# Side-chain changes in a nanobody designed against the TRIM9 B30.2/SPRY domain

The starting design was a 122-residue nanobody (VHH) that sat across strands and adjoining loops of the B30.2/SPRY domain of the human E3 ubiquitin-protein ligase TRIM9. All structures and binding effects described here came from computation, not experiment.

Target sequence: SEVAWFAFDPGSAHSDIILSNDNLTVTCSSYDDRVVLGKTGFSKGIHYWELTVDRYDNHPDPAFGVARMDVMKDVMLGKDDKAWAMYVDNNRSWFMHNNSHTNRTEGGITKGATIGVLLDLNRKNLTFFINDEQQGPIAFDNVEGLFFPAVSLNRNVQVTLHTGLPVPDF

Starting design: DVQLVESGGGLVQAGGSLRLSCAASGFTSSVKYMYWGRQAPGKGREWVSGIKVKNDETAYASSVKGRFTISRDNAKNTLYLQMNNLKPEDTALYYCARFAWNPSLGQWTLYWGQGTQVTVSS

Co-folded model of the target and the binder:
Amino acid sequence: SEVAWFAFDPGSAHSDIILSNDNLTVTCSSYDDRVVLGKTGFSKGIHYWELTVDRYDNHPDPAFGVARMDVMKDVMLGKDDKAWAMYVDNNRSWFMHNNSHTNRTEGGITKGATIGVLLDLNRKNLTFFINDEQQGPIAFDNVEGLFFPAVSLNRNVQVTLHTGLPVPDF
Amino acid sequence: DVQLVESGGGLVQAGGSLRLSCAASGFTSSVKYMYWGRQAPGKGREWVSGIKVKNDETAYASSVKGRFTISRDNAKNTLYLQMNNLKPEDTALYYCARFAWNPSLGQWTLYWGQGTQVTVSS
């Protein structure tokens, strides 16, 4: 599979998103969820990227995953039918798509956590990792079409995107 | 003062080999990932290869897979790129980079070297 180097796209970000670090780092002070997408879309192959949680104060509720370009930018990622995400707090996670929460899983994040997102468009599934361990089962199957990496942020959470990574073995 | 210094570039005929080195100094915080990138004349910067520090897993751009090998020597704080079967299209300025924690900014930061020139003649 082809490994891609990409950053967040200011053009796809909600206006409350603050980008820095060559568009690799994003944060948002709003209590409401705000979405930003990665610049590169994927429609085939196997893709893996990570996000580090640099700042995790004030009990934020970030979500990580993939979206279509026209996803709603002012709701939690996964609230509409244009995004597929893992919503996670400091205790647990859920998978979200089309406003449906599934697969409550113990384990969450704190400052310093690493979120992995594995989009396998050959097998048409999406899988999530926290600190290099798979979080829950395969989150979504039968996924196809054009996807952009995506996050939603609130409450001053800060995340940094990391790309150019090997696909993990499991 | 963090510093990344590339060396080992030069002029080589097509089909030849070079080994690039990247010596790092001044890094006192955690390092997560190390990379090689390149920039050909008139083009943007292109990712070439990466290595995950935690477990030494590697990845390569499709254009170099099977010909280039990334490795590192932790004791020497040095990253390497072994380049075999070089082609004229590999001609570029090669940069190393590393993704390290910056305690002053409170974020993971990508640091770049200045680059070393590789020129492949036909």

Numbering is sequential along each chain. In the binder's CDR1, Y33 hydrogen-bonded to target E50, and Y35 to the backbone of target T163. In CDR2, K52 formed salt bridges with target E50 and D132, and K54 with target D132. CDR3 lay over target N21, L24, T52, D54, T160 and H162, while framework residues W47 and W112 rested against target W5. Each variant was made from, and compared with, the best design so far.

(1) K to G at position 32 was predicted to be harmless. Binder K32 had touched target T52 and hydrogen-bonded to target T114, whereas glycine made no lasting contact. The lysine's interactions therefore appeared dispensable, although a new hydrogen bond from binder W108 to target T52 may have compensated. The starting design was retained.

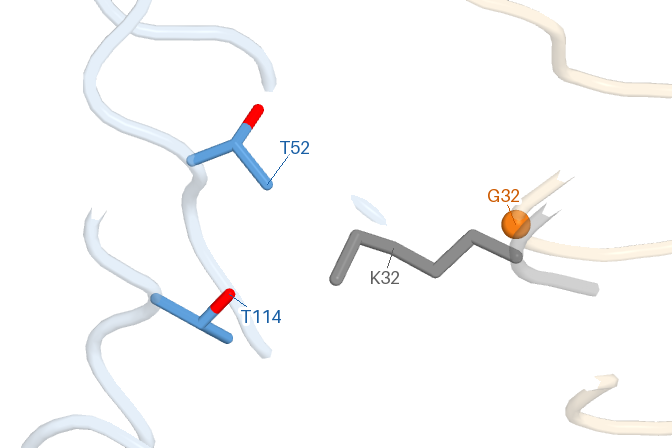
K to G at position 32 beside target T52 and T114, with the old side chain in gray, the new residue in orange and target residues in blue. The close-ups each come from a single predicted structure, whose polar contacts are dashed; the discussion ignores those that don't recur across predictions.

(2) A to W at position 59 was predicted to impair binding and was not kept. Alanine had touched only target P166; tryptophan also reached target L165 and hydrogen-bonded to the G164 backbone. However, binder Y35 lost its packing against target G164, and binder W47 left target V3, suggesting that the bulky ring fitted at its neighbours' expense.

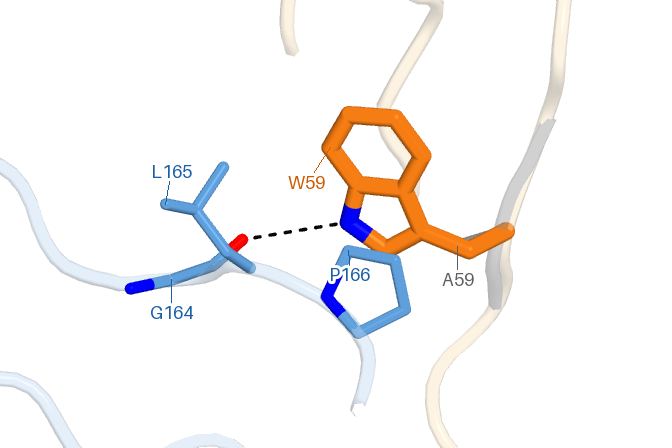
A to W at position 59 near target G164, L165 and P166, with the old binder laid onto the new pose.

(3) F to H at position 99 left predicted affinity about the same and was not adopted. Like phenylalanine, histidine lay against target H162, and it added a hydrogen bond to that residue. A polar ring thus seemed acceptable in this part of CDR3, though the extra bond brought no clear advantage.

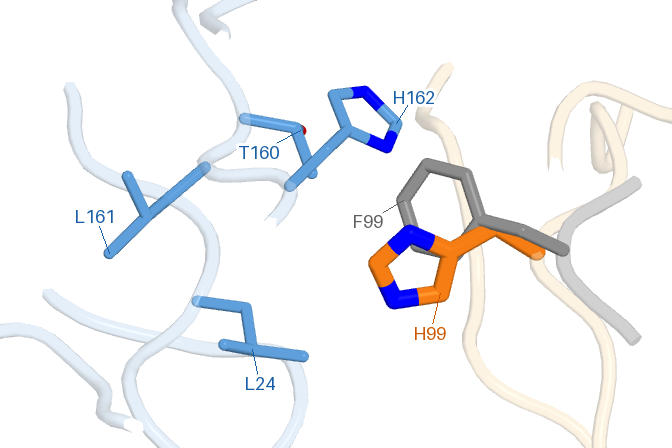
F to H at position 99, with target L24, T160, L161 and H162.

(4) Q to R at position 107, together with W to Y at position 108, was predicted to be neutral. Arginine extended glutamine's contact with target N21 to a hydrogen bond and reached target T25 and D54. Tyrosine stayed against target T52 but lost tryptophan's contacts with target N21 and T160. Gains and losses may have cancelled, and neither change was kept.

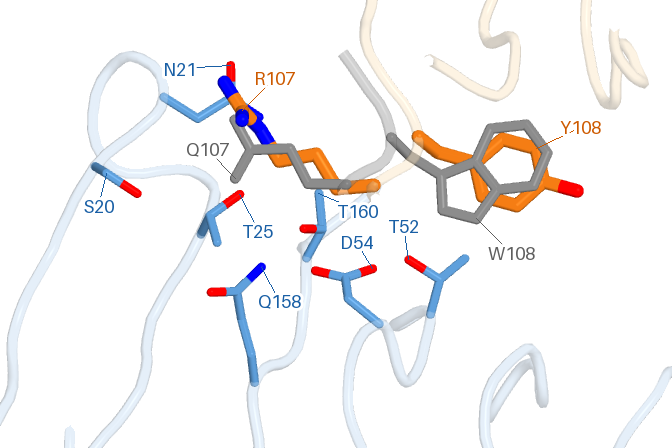
Q to R at position 107 and W to Y at position 108, with target N21, T25, T52, D54 and T160.

(5) With Q to S at position 107, the modelled interaction was essentially unchanged. Glutamine had rested against target N21, while the shorter serine only grazed it and its neighbours. Glutamine's contact probably contributed little, and the starting design remained the best so far.

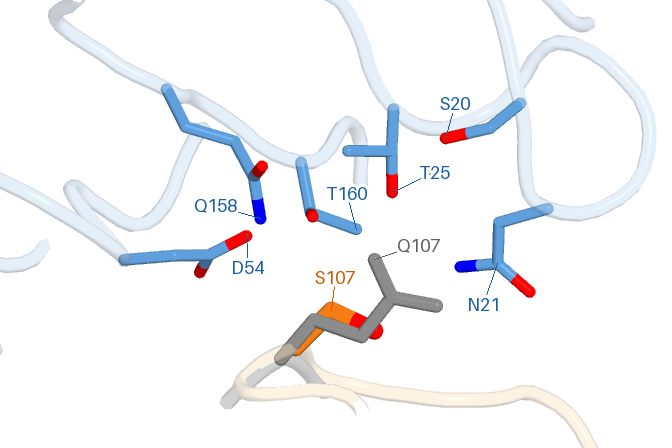
Q to S at position 107, with target N21, T25, D54, Q158 and T160.

(6) E to R at position 57 was predicted to improve binding. Glutamate had touched target P166 while holding its negative charge near target D169. Arginine kept the proline contact, formed a salt bridge with D169 and hydrogen-bonded to the backbone of target V167. Replacing repulsion with attraction was the likely benefit, and this variant became the best design so far.

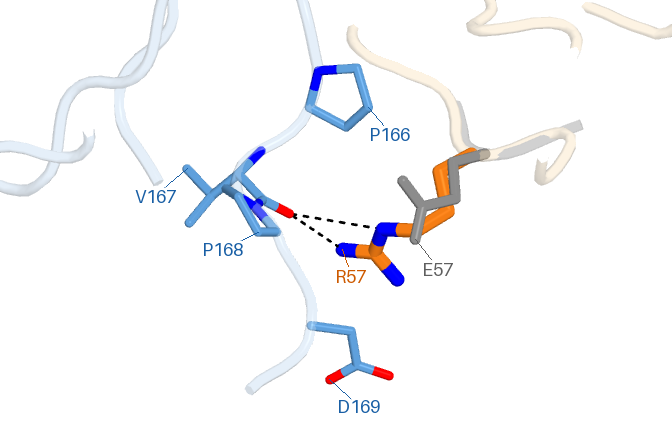
E to R at position 57, with target P166, V167, P168 and D169.

(7) W to Y at position 108 made little difference to predicted affinity and was not carried forward. Both residues hydrogen-bonded to target N21 through their backbone, an interaction that requires no particular side chain. Tyrosine also touched target T52, with no evident net benefit.

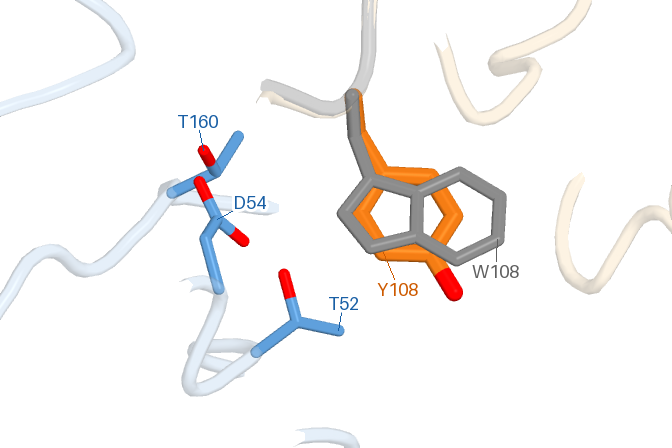
W to Y at position 108, with target T52, D54 and T160.

(8) K to R at position 52 and Q to H at position 107 were jointly predicted to be harmless. Arginine preserved lysine's salt bridges with target E50 and D132, as might be expected of another positive side chain. Histidine stayed against target N21 and hydrogen-bonded to it, whereas glutamine in the best design so far bonded to target S20. These similar arrangements seemed interchangeable, and the pair was not kept.

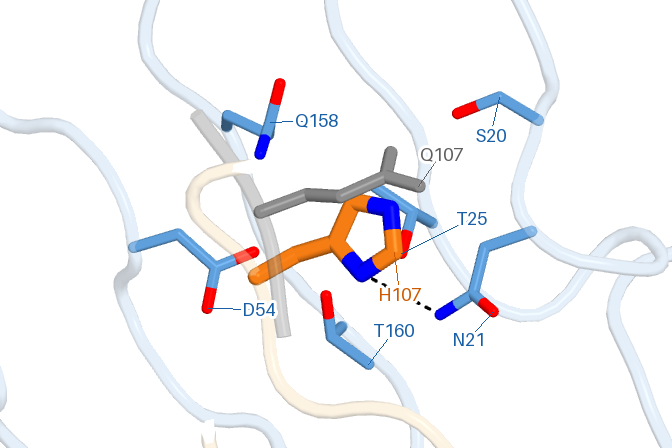
Q to H at position 107, with target S20, N21 and T25.

(9) With F to Y at position 99, predicted affinity decreased, so phenylalanine stayed. Tyrosine retained the ring's contacts with target L24 and H162 and added a hydrogen bond to the backbone of target L161. Meanwhile, binder K54, R57 and A59 lost packing against target D132, D169 and V3, respectively. This loosening of CDR2 may have outweighed the new bond.

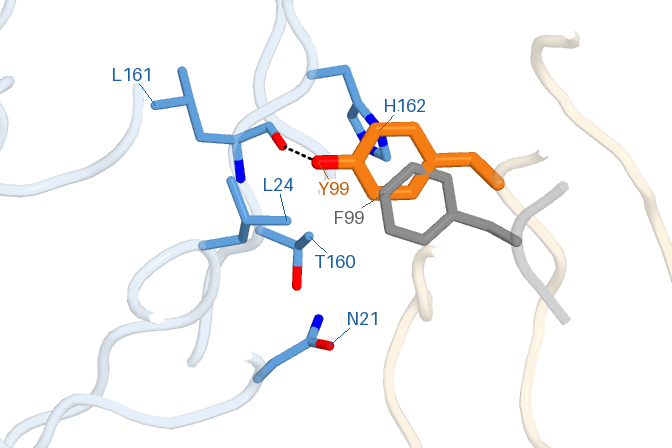
F to Y at position 99, with target N21, L24, L161 and H162.

(10) K to S at position 54 was predicted to be neutral. Lysine's salt bridge and close packing with target D132 gave way to a hydrogen bond from serine. A neutral donor may have sufficed because binder K52 also paired with that aspartate. Lysine was retained.

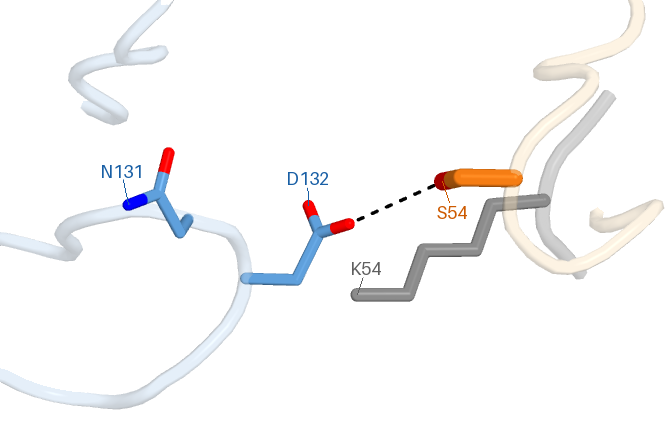
K to S at position 54, with target N131 and D132.

(11) Q to N at position 107 made the modelled interaction slightly stronger. The shorter amide remained against target N21 but gave up glutamine's hydrogen bond to target S20. No new contact explained the small gain. This variant, carrying R57 and N107, became the best design so far.

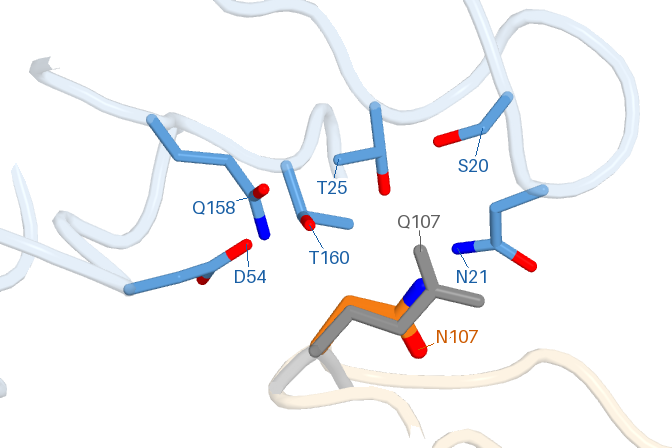
Q to N at position 107, with target S20, N21 and T25.

(12) W to Y at position 108, now beside binder N107, left predicted affinity about level. Tyrosine kept the backbone hydrogen bond to target N21 and the contacts with target T52 and H162, but not that with T160. The smaller ring seemed an adequate substitute, although the variant was not adopted.

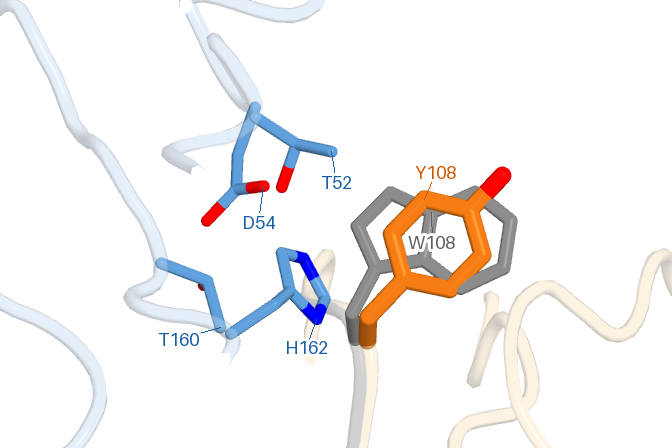
W to Y at position 108, with target T52, D54, T160 and H162.

(13) W to Q at position 108 was predicted to be harmless. Glutamine lost tryptophan's contacts with target T52 and H162, while still touching target T160 and bonding through its backbone to target N21. An aromatic ring was apparently not essential here. The best design so far was unchanged.

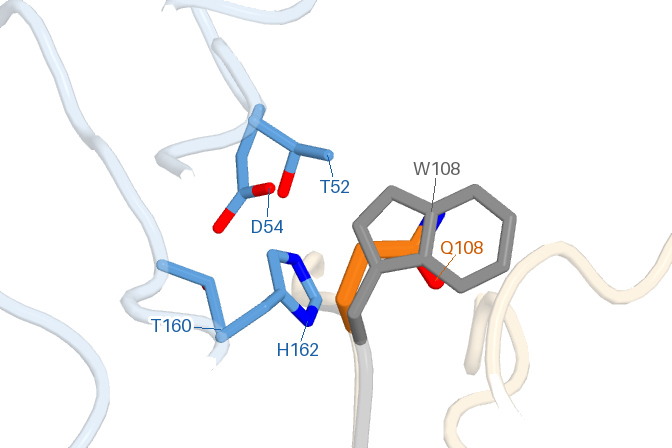
W to Q at position 108, with target T52, D54, T160 and H162.

(14) F to Y at position 99, in the design carrying N107, had little predicted effect and was not kept. Tyrosine again touched target L24 and H162 and added a bond to the L161 backbone, while binder R57 lost its hydrogen bond to target V167. As in variant 9, a local gain accompanied a loss in CDR2, but the contacts did not clearly explain the milder outcome.

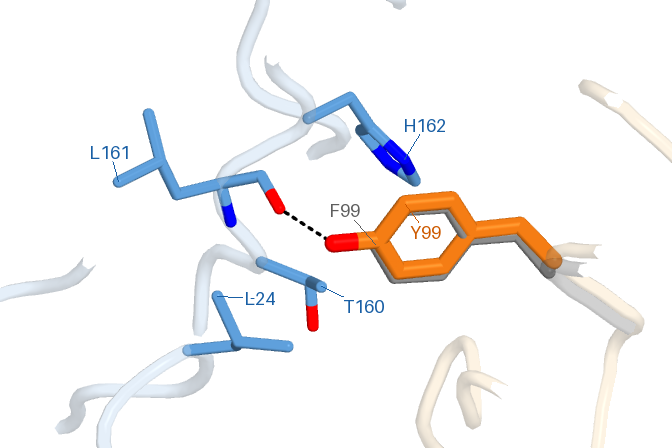
F to Y at position 99, with target L24, T160, L161 and H162.

(15) Y to V at position 35 was predicted to impair binding severely. Tyrosine had lain against target W5 and G164 and hydrogen-bonded to the T163 backbone; valine, short and lacking a hydroxyl, merely brushed W5. Binder K32 and R57 also lost their hydrogen bonds to target T114 and V167, respectively. Tyrosine, which was retained, probably helped to seat the wider interface.

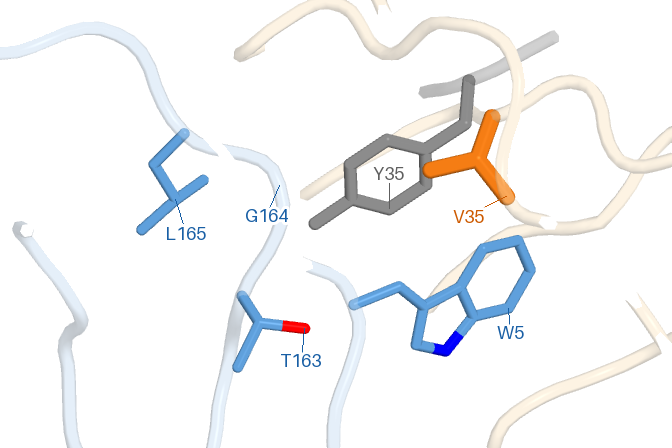
Y to V at position 35, with target W5, T163, G164 and L165.

(16) With K to H at position 32 and A to S at position 59, the modelled interaction got weaker, and both changes were discarded. Histidine lost lysine's contacts with target T52 and T114. Serine kept alanine's contact with target P166, reached target V3 and L165, and hydrogen-bonded to the G164 backbone. Variants 1 and 2 made position 59 the likelier cause, but neither of these changes was tested alone.

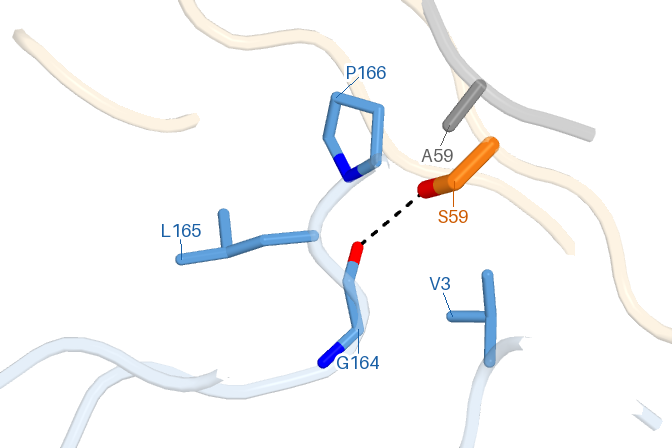
A to S at position 59, with target V3, G164, L165 and P166.

(17) F to Y at position 99, combined with N to E at position 107, was predicted to be very harmful and was rejected. Tyrosine again added its bond to target L161, and glutamate stayed against target N21 while bonding to S20. Binder W108 and L110 lost contact with target T160 and L24, respectively. Because tyrosine alone had been neutral in variant 14, glutamate or the combination seemed responsible, possibly through repulsion from nearby target D54.

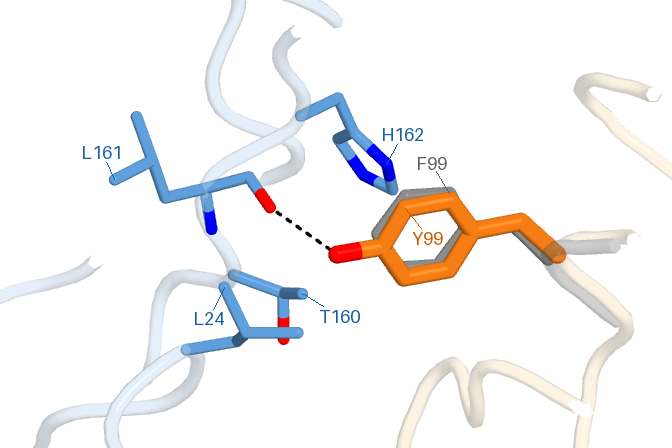
F to Y at position 99, with target L24, T160, L161 and H162.

(18) With F to S at position 99 and W to Y at position 108, predicted affinity increased. Serine replaced phenylalanine's packing against target L24 and H162 with a hydrogen bond to H162. Tyrosine kept tryptophan's contacts with target N21, T52 and H162 but not T160, and binder Y35 newly touched target L165. Tyrosine alone had been neutral in variant 12, so the small polar serine may have helped, by itself or with tyrosine, by letting its neighbours settle. This variant became the best design so far.

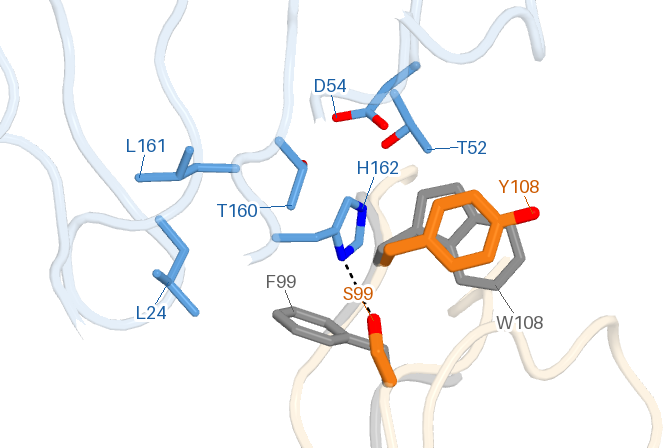
F to S at position 99 and W to Y at position 108, with target L24, T52, T160 and H162.

(19) K to S at position 32 left the modelled interaction about as strong as before and was not kept. Lysine's contacts with target T52 and T114 disappeared, and serine found no stable partner. As with glycine in variant 1, the interface appeared to manage without them.

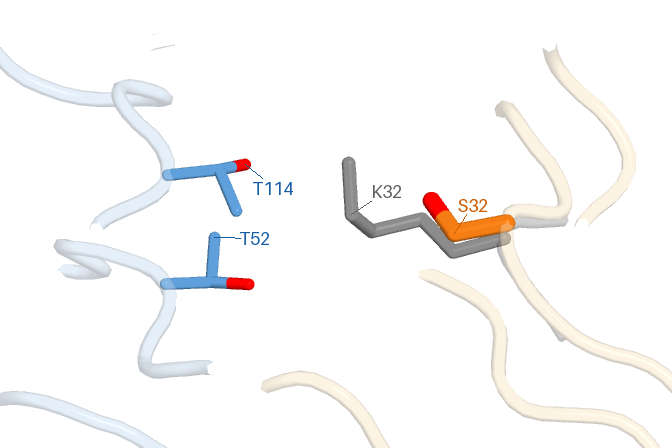
K to S at position 32, with target T52 and T114.

The best design overall was variant 18, which carried E to R at position 57, F to S at position 99, Q to N at position 107 and W to Y at position 108. It was predicted to bind far better than the starting design, and its interface was modelled with confidence.

Final design: DVQLVESGGGLVQAGGSLRLSCAASGFTSSVKYMYWGRQAPGKGREWVSGIKVKNDRTAYASSVKGRFTISRDNAKNTLYLQMNNLKPEDTALYYCARSAWNPSLGNYTLYWGQGTQVTVSS

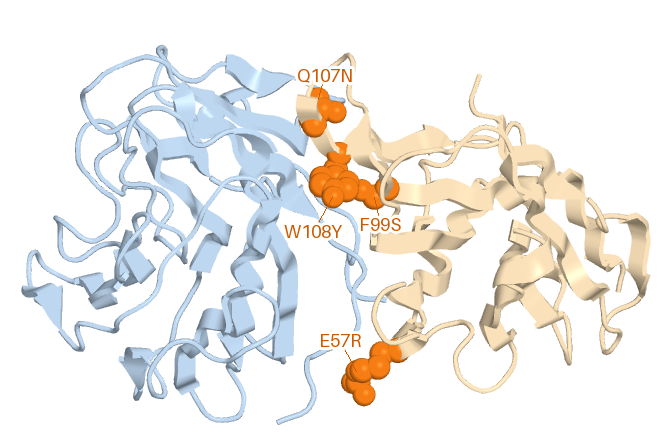
The final complex, with the target in pale blue, the binder in pale orange and the side chains that differ from the start as orange spheres.

Taken together, the predictions favored a binder anchored on the target loop from T163 to D169. They favored tyrosine at binder position 35, able to reach the loop's backbone, and arginine at position 57, opposite target D169. Alanine was preferred at position 59, where both variants with larger residues fared worse despite added contacts. The target's acidic E50 and D132 were met by positive or hydrogen-donating side chains: lysine or arginine at binder position 52, and lysine or serine at 54. Binder Y33, W47 and W112 supplied aromatic contacts but were never varied.

In CDR3, the predictions favored serine at position 99, bonded to target H162, in combination with tyrosine at 108, and they slightly favored asparagine at 107. Binder positions 32 and 108 tolerated quite different side chains. The choices to avoid were valine in place of tyrosine at 35, a negative charge at 57 and bulk at 59, along with tyrosine at 99, which never helped and was predicted to be especially harmful when paired with glutamate at 107.